# Changing a minibinder against a Ferrimonas DUF2947 protein

The target is a DUF2947 domain-containing protein from Ferrimonas. Its site is a largely helical patch of aromatic and aliphatic side chains, bordered by acidic and basic residues.

Target sequence: MNYTDLDAYPFAWVFRRADLAISDEDKAQIRPLARHFAKQVWQREVSDDGAELDRLGNKDWPRRGDVWQDTVRWDDAFDSDEAELPEALSSHLVWNSETIVYICYDPEHILETRYGVFKRCWKAFLFAAEETLVVGRKRKETLWFTDETSVRRGIRP

The binder is an 87-residue helical miniprotein that meets this site mainly through helices 1 and 5.

Starting sequence: SRLVREAVHRINDIYEERGGKELSAERKLEIVFEVAERRGIKIDEEAVREEVRKYRRASLEAVRDWNNPLKLNKALRDILRKLGYNL

The predicted pose of the binder on its target:
Amino acid sequence: MNYTDLDAYPFAWVFRRADLAISDEDKAQIRPLARHFAKQVWQREVSDDGAELDRLGNKDWPRRGDVWQDTVRWDDAFDSDEAELPEALSSHLVWNSETIVYICYDPEHILETRYGVFKRCWKAFLFAAEETLVVGRKRKETLWFTDETSVRRGIRP
Amino acid sequence: SRLVREAVHRINDIYEERGGKELSAERKLEIVFEVAERRGIKIDEEAVREEVRKYRRASLEAVRDWNNPLKLNKALRDILRKLGYNL
């Protein structure tokens, strides 16, 4: 099996809390990758060597300076009452609602969803981990949430 | 900023260990103080308790917010910043 159950997934605990206004339809579109498939996707999308985000090598595309156009702050948007991904980030991605998104935490932990779901629920996805890399399947636009305040906007090779 | 986030994660770990039974506001604060101590950060605990009492008396919504991990994270960060703690 390439996917595992969301309800038991460690990086999805925020979605299990009853006080979040996340629809059952949206949750049904969030698919954690099984460990072996997460490793395959990470090698394909992030690092051929399977390096974690804090240990990427110079041949890994996220370490290339020419990938990243700029860094913007996301903490004010995260703390605001606005639920959806802020325009500064959504305007960079330019994805339709059905674009397949990988929310990449580490080589063994990746959530797959649709962009519409990520756009509506982004805070829950980002609260789960210290660093998060967001890539679109067959898309070059990318976001790297490097800490609680900074997100890099980039175009991957 | 990592102090509060770590505390909220720990609160959720305990919540799940208890079969989904919510922790009291006081127990949540004890966890914040425990995390601060492990990080070597000195916090005036009574000052924090007083600000939390003010916050929670403001509305029923403020009390309910403490069961939402994202809103709890924000509320605790706001209270600590008001008291001069740099996150």

No experimental measurements are involved: all structures and binding effects are computational predictions. Each round makes one change to the baseline, the best binder so far, and only a change that improves on it is carried forward.

## Round 1: Arg5Leu

Binder Arg5, in helix 1, rests against target Phe127 and Ala129, hydrogen-bonds to the Phe127 backbone and forms a salt bridge with Glu130. The Arg5Leu variant has lower predicted affinity than the baseline. Of those contacts, leucine keeps only the packing against Phe127. Contacts also shift elsewhere, but the loss of arginine's polar interactions is the likely cost.

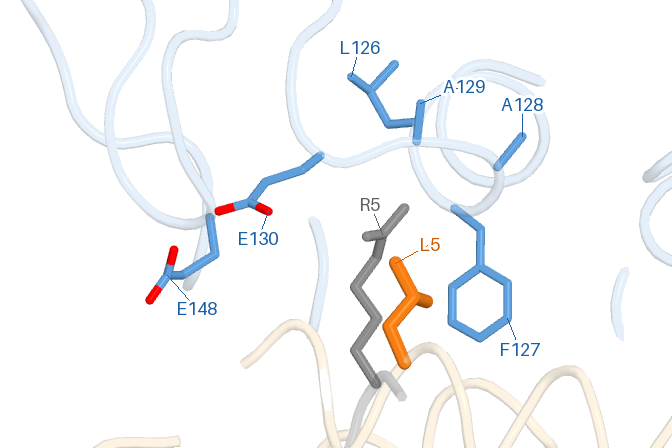
Arg5Leu, with the old side chain in gray, the new one in orange and target residues, including Phe127 and Glu130, in blue. Each close-up shows one of several predicted models, with close polar atoms joined by dashes; the text follows the consensus of the predictions, so the two can differ.

## Round 2: Leu70Ser

Binder Leu70, in helix 5, nestles among target Leu20, Phe78, Lys123 and Phe127. Given Leu70Ser, the binder will likely bind far worse. No reliable bound arrangement emerges, probably because a small, polar serine cannot fill this greasy hollow.

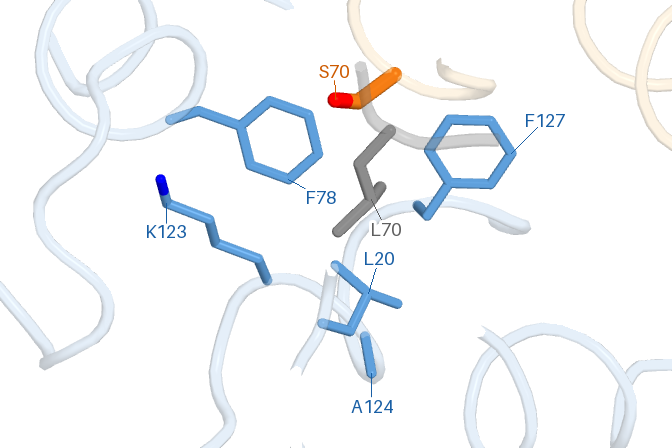
Leu70Ser among target Leu20, Phe78, Lys123 and Phe127.

## Round 3: Arg77Tyr

Further along helix 5, binder Arg77 makes a salt bridge with target Asp79. With Arg77Tyr built in, the target is expected to find the binder a much looser partner. The complex cannot be modelled with confidence. Tyrosine offers bulk and a hydroxyl, which presumably cannot stand in for a positive charge.

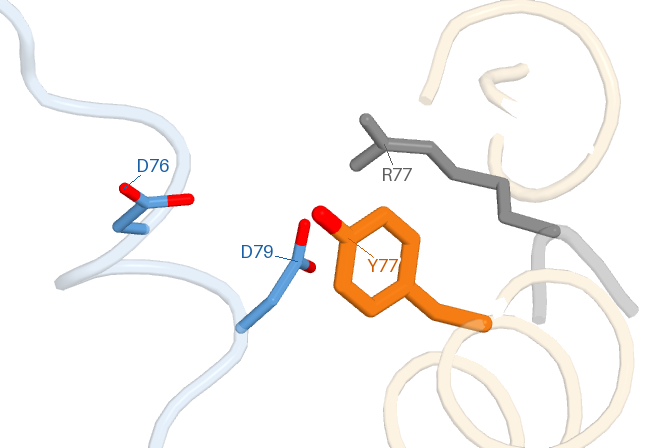
Arg77Tyr near target Asp76 and Asp79.

## Round 4: Asn68Arg

Binder Asn68, in the loop before helix 5, only grazes target Asp19 and Leu20. Arg68 in its place is predicted to weaken binding greatly. The binder's placement becomes uncertain, which such faint original contacts do not explain. Perhaps asparagine supports the loop's shape, or arginine is too large here.

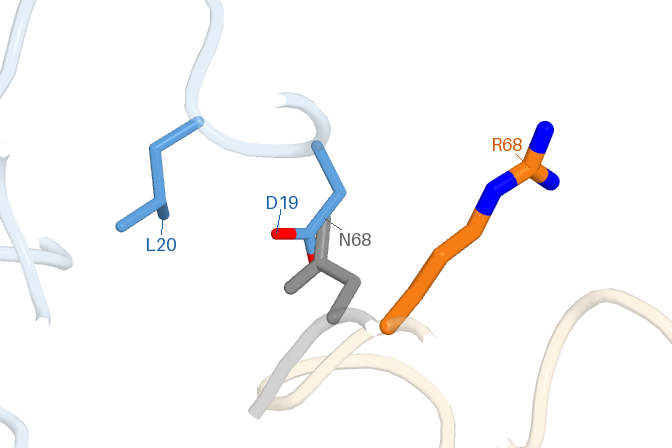
Asn68Arg beside target Asp19 and Leu20.

## Round 5: Arg77Ser

Serine now replaces binder Arg77, the charge partner of target Asp79. Computed affinity for this variant is far below the baseline's, and no trustworthy pose is found. A small neutral residue fares like the large one, pointing to lost charge pairing more than to crowding.

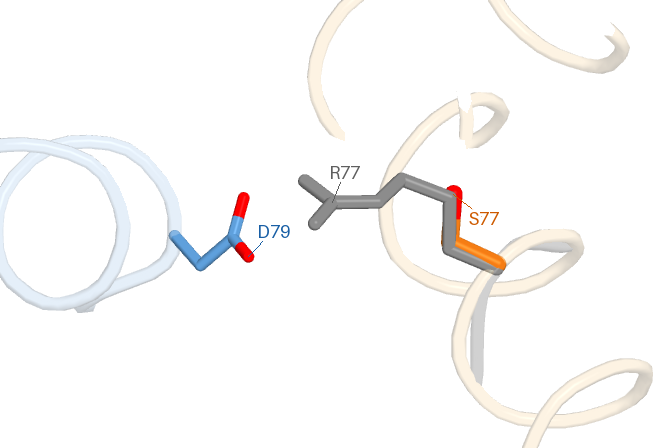
Arg77Ser laid onto the baseline's pose, next to target Asp79.

## Round 6: Leu70Glu

This change puts glutamate where binder Leu70 touches target Leu20, Phe78, Lys123 and Phe127. A binder carrying it will likely hold the target much less well. The prediction settles on no dependable complex. Although glutamate could in principle pair with Lys123, this result and the serine one together suggest that the hollow needs a nonpolar occupant.

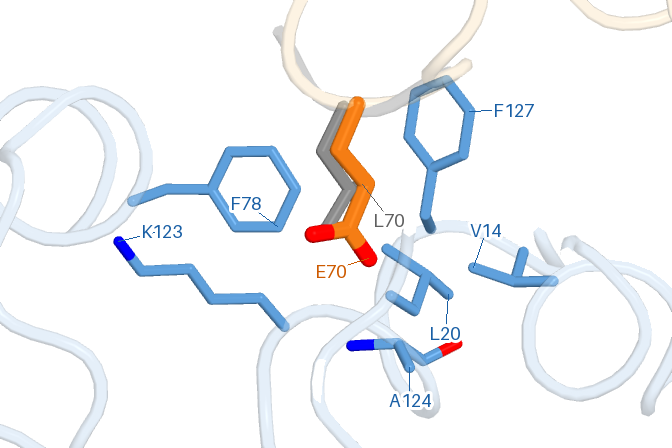
Leu70Glu laid onto the baseline's pose, among target Leu20, Phe78, Lys123 and Phe127.

## Round 7: Pro69Leu

At the start of helix 5, binder Pro69 lies against target Trp13 and Arg17. With Pro69Leu, the target is predicted to find the binder a tighter partner, and the variant becomes the baseline.

Leucine keeps those neighbours, reaches target Phe127 and makes a backbone hydrogen bond to Asp19. Proline lacks an amide hydrogen, so replacing it plausibly helps by supplying a donor as well as more nonpolar surface. Elsewhere, binder Lys71 and Arg81 gain salt bridges to target Asp81 and Glu148 respectively, while binder Arg5 and His9 lose some packing.

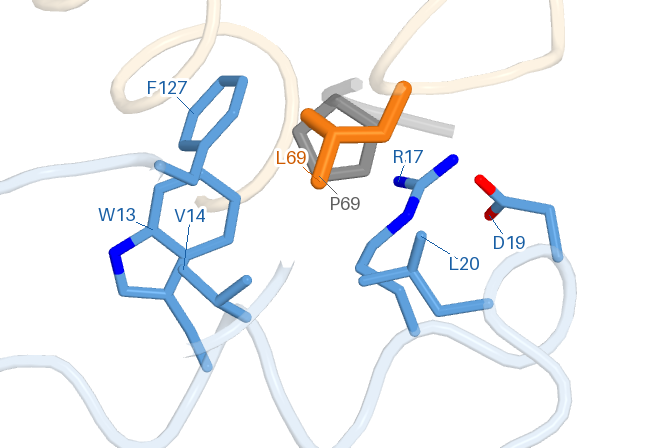
Pro69Leu with target Trp13, Arg17, Asp19 and Phe127.

## Round 8: Val8Ile

Binder Val8, in helix 1, touches target Phe127. Val8Ile strengthens predicted binding and joins Pro69Leu in the baseline. Isoleucine meets the same ring, and binder Leu69 now also contacts target Leu20. The extra carbon probably makes for a snugger fit while preserving the position's nonpolar, branched character.

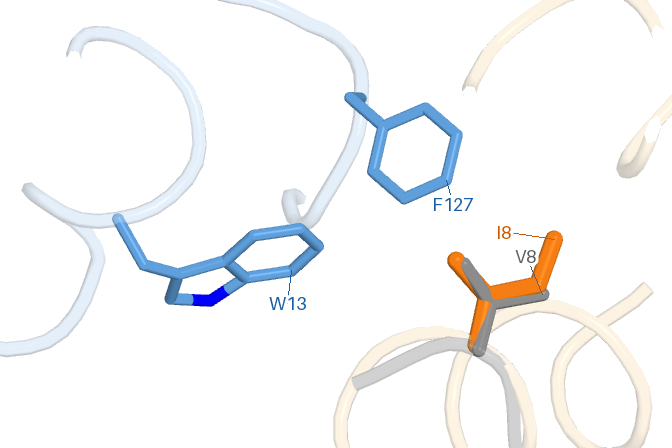
Val8Ile beside target Trp13 and Phe127.

## Round 9: Glu16Asp

Binder Glu16, in helix 1, pairs with target Arg16. The Glu16Asp variant has much lower modelled affinity than the baseline. Aspartate still forms the salt bridge, so the contacts do not explain the drop. Its shorter reach may make the pairing more strained.

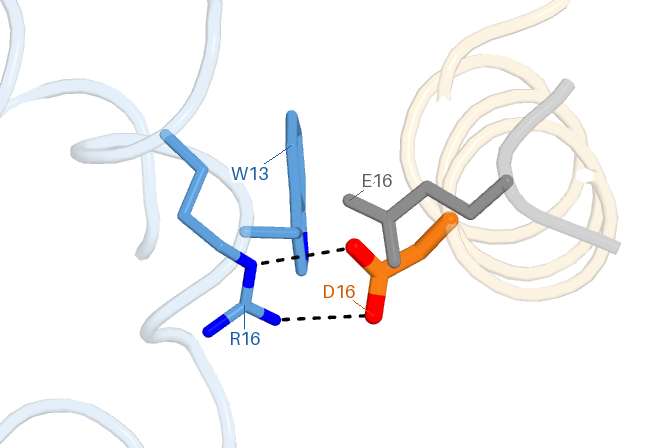
Glu16Asp with target Trp13 and Arg16.

## Round 10: Lys74Ser

Binder Lys74, in helix 5, leans on target Asp79. If given Lys74Ser, the binder is expected to bind far worse. Serine still touches Asp79, and binder Arg2 gains a backbone hydrogen bond to target Glu148, leaving no obvious cause among the contacts. Lysine's charge may matter near this acid even without a salt bridge.

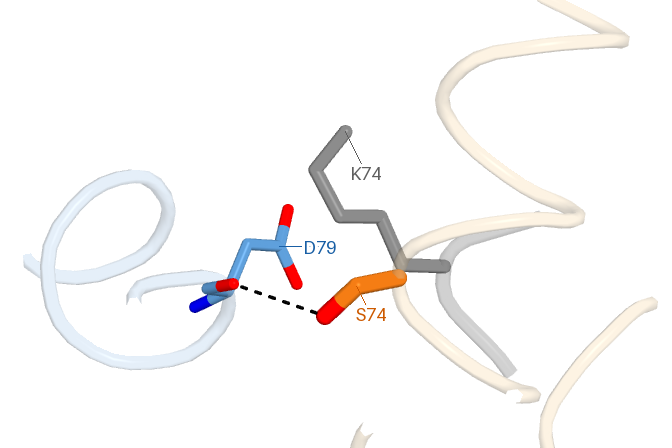
Lys74Ser next to target Asp79.

## Round 11: Leu69Pro

Binder Leu69 currently contacts target Trp13, Leu20 and Phe127, with its backbone hydrogen-bonded to Asp19. With proline restored, the target is predicted to find the binder a far looser partner. Proline touches only target Trp13 and Arg17, and helix 1 contacts rearrange. This reversal supports the inference that leucine's reach and free backbone amide are useful, though it cannot separate the two.

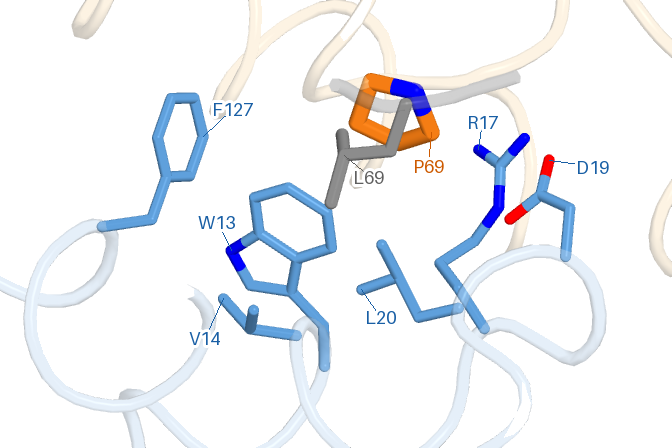
Leu69Pro with target Trp13, Arg17, Asp19, Leu20 and Phe127.

## Round 12: Arg2Glu

Early in helix 1, binder Arg2 lies against target Glu130 and forms a salt bridge with it. Arg2Glu weakens computed binding. The new carboxylate sits close to that of Glu130, so repulsion probably replaces attraction.

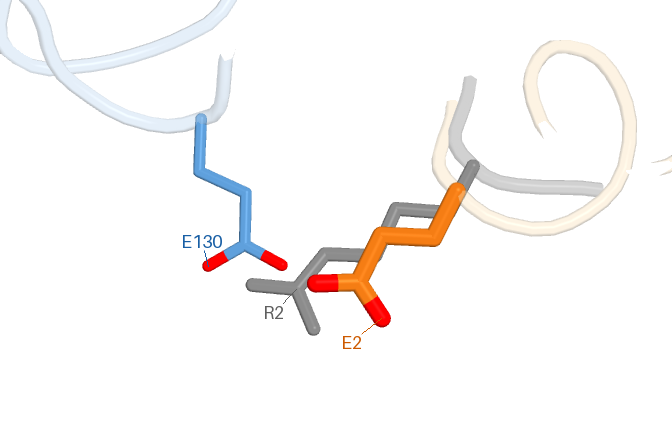
Arg2Glu beside target Glu130.

## Round 13: His9Asp

Binder His9, in helix 1, contacts target Phe11 and Trp13 and hydrogen-bonds to the latter. Predicted affinity for the His9Asp variant is far lower than the baseline's. Aspartate still touches Trp13 but loses Phe11 and the hydrogen bond. A short, strongly hydrated acid seems a poor substitute for a ring among these aromatics.

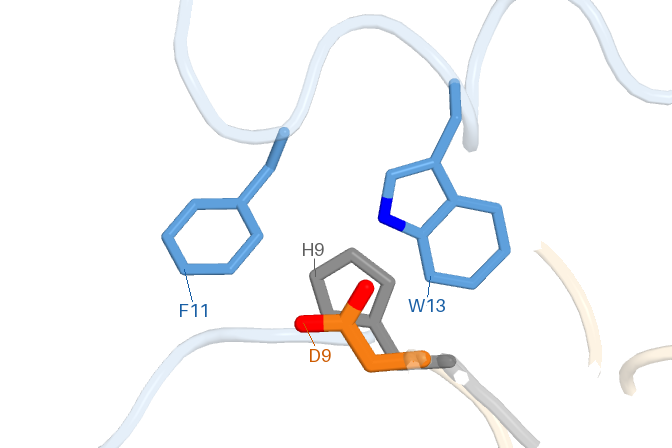
His9Asp with target Phe11 and Trp13.

## Round 14: Asn73Tyr

Binder Asn73, in helix 5, sits against target Phe127. Given Asn73Tyr, the binder is predicted to bind better, and the change enters the baseline. Tyrosine has the same partner, so the contacts alone do not show why. Its broad ring plausibly covers Phe127 better than a small polar amide does.

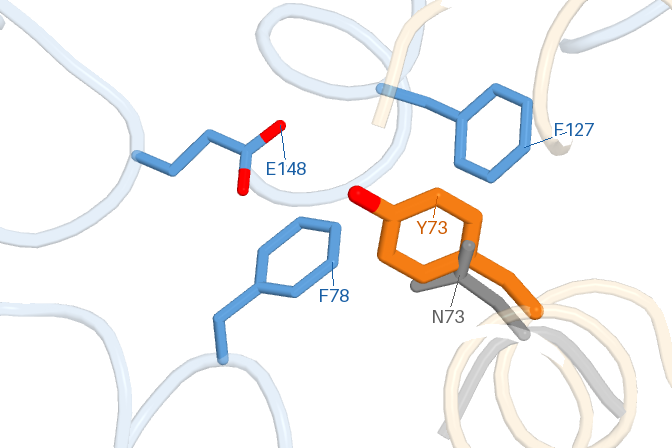
Asn73Tyr near target Phe78, Phe127 and Glu148.

## Round 15: Asn12Met

Binder Asn12, in helix 1, touches target Trp13 and hydrogen-bonds to Arg17. Once Asn12Met is introduced, the target is expected to find the binder a much looser partner. Methionine keeps Trp13 but loses the hydrogen bond, and the binder shifts. The backbones of binder Val63 and Arg64 now engage target Arg17, while binder Ser1 and Arg5 lose their bonds to target Glu148. Asparagine may therefore help hold helix 1 in position.

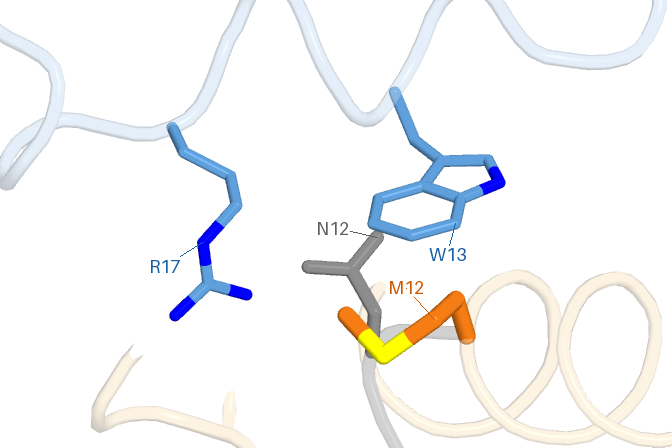
Asn12Met with target Trp13 and Arg17.

## Round 16: Arg5Met

In this baseline, binder Arg5 lies along target Phe127 and Ala128 and forms salt bridges with Glu130 and Glu148. Arg5Met sharply weakens predicted binding, and no convincing docked structure results. Like leucine earlier, methionine offers nonpolar surface but lacks the charge that these acids appear to require.

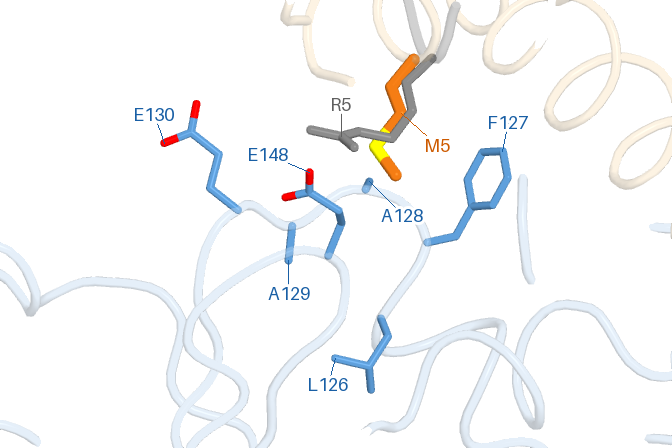
Arg5Met near target Phe127, Ala128, Glu130 and Glu148.

## Round 17: Arg77Gly

Glycine removes the side chain through which binder Arg77 pairs with target Asp79. This variant's computed affinity is far lower than the baseline's. Gly77 makes no lasting contact with the target, and binder Arg5 and Arg81 lose their salt bridges to target Glu130 and Glu148 respectively. Lost charge fits all the replacements tried here, and glycine may also loosen the helix.

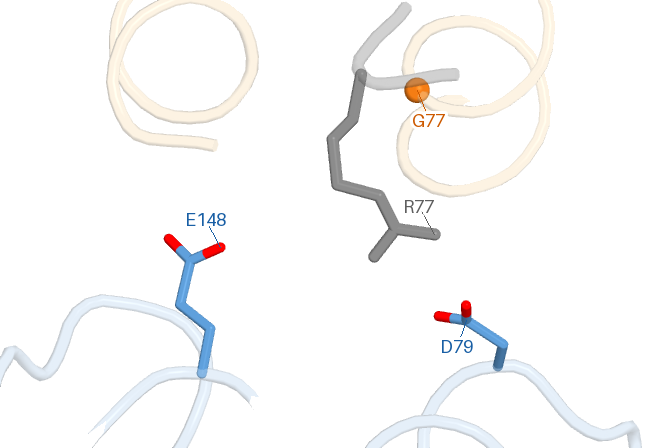
Arg77Gly with target Asp79 and Glu148.

## The resulting design: Val8Ile + Pro69Leu + Asn73Tyr

The best design overall carries Val8Ile + Pro69Leu + Asn73Tyr. It is predicted to bind far better than the starting design, and its interface is modelled with confidence.

Final sequence: SRLVREAIHRINDIYEERGGKELSAERKLEIVFEVAERRGIKIDEEAVREEVRKYRRASLEAVRDWNNLLKLYKALRDILRKLGYNL

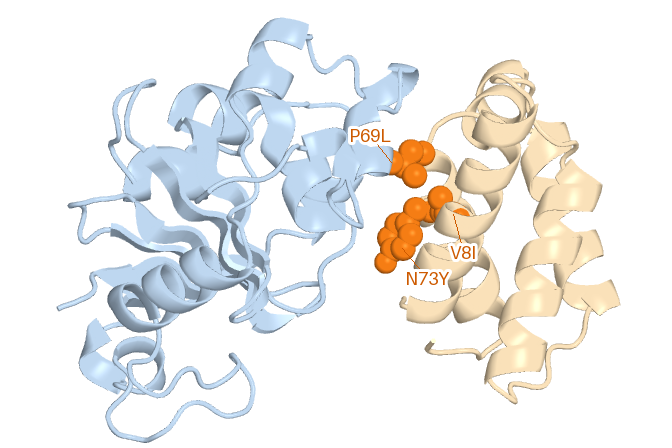
The final complex, with the target in pale blue, the binder in pale orange and the side chains of Val8Ile + Pro69Leu + Asn73Tyr as orange spheres.

## What this target wants from a binder

The predictions favor generous nonpolar coverage of target Phe127 and its neighbours Trp13, Leu20 and Phe78. Every retained change touches Phe127. On the binder, this means isoleucine at position 8, leucine at 70, tyrosine at 73, and leucine at 69, whose backbone can also hydrogen-bond to target Asp19.

Around that centre, they favor complementary charges: binder Arg2 and Arg5 facing target Glu130, with Arg5 also reaching Glu148; binder Lys74 and Arg77 beside target Asp79; and binder Glu16, at its full length, opposite target Arg16. Binder His9 and Asn12 combine packing with hydrogen bonds to target Trp13 and Arg17 respectively.

They disfavor a small polar or acidic residue at binder position 70, proline at 69, arginine at 68, acids at 2 or 9, methionine at 12, and loss of positive charge at 5, 74 or 77. Added nonpolar bulk is predicted to help around target Phe127, provided it does not replace a side chain that makes a salt bridge or hydrogen bond.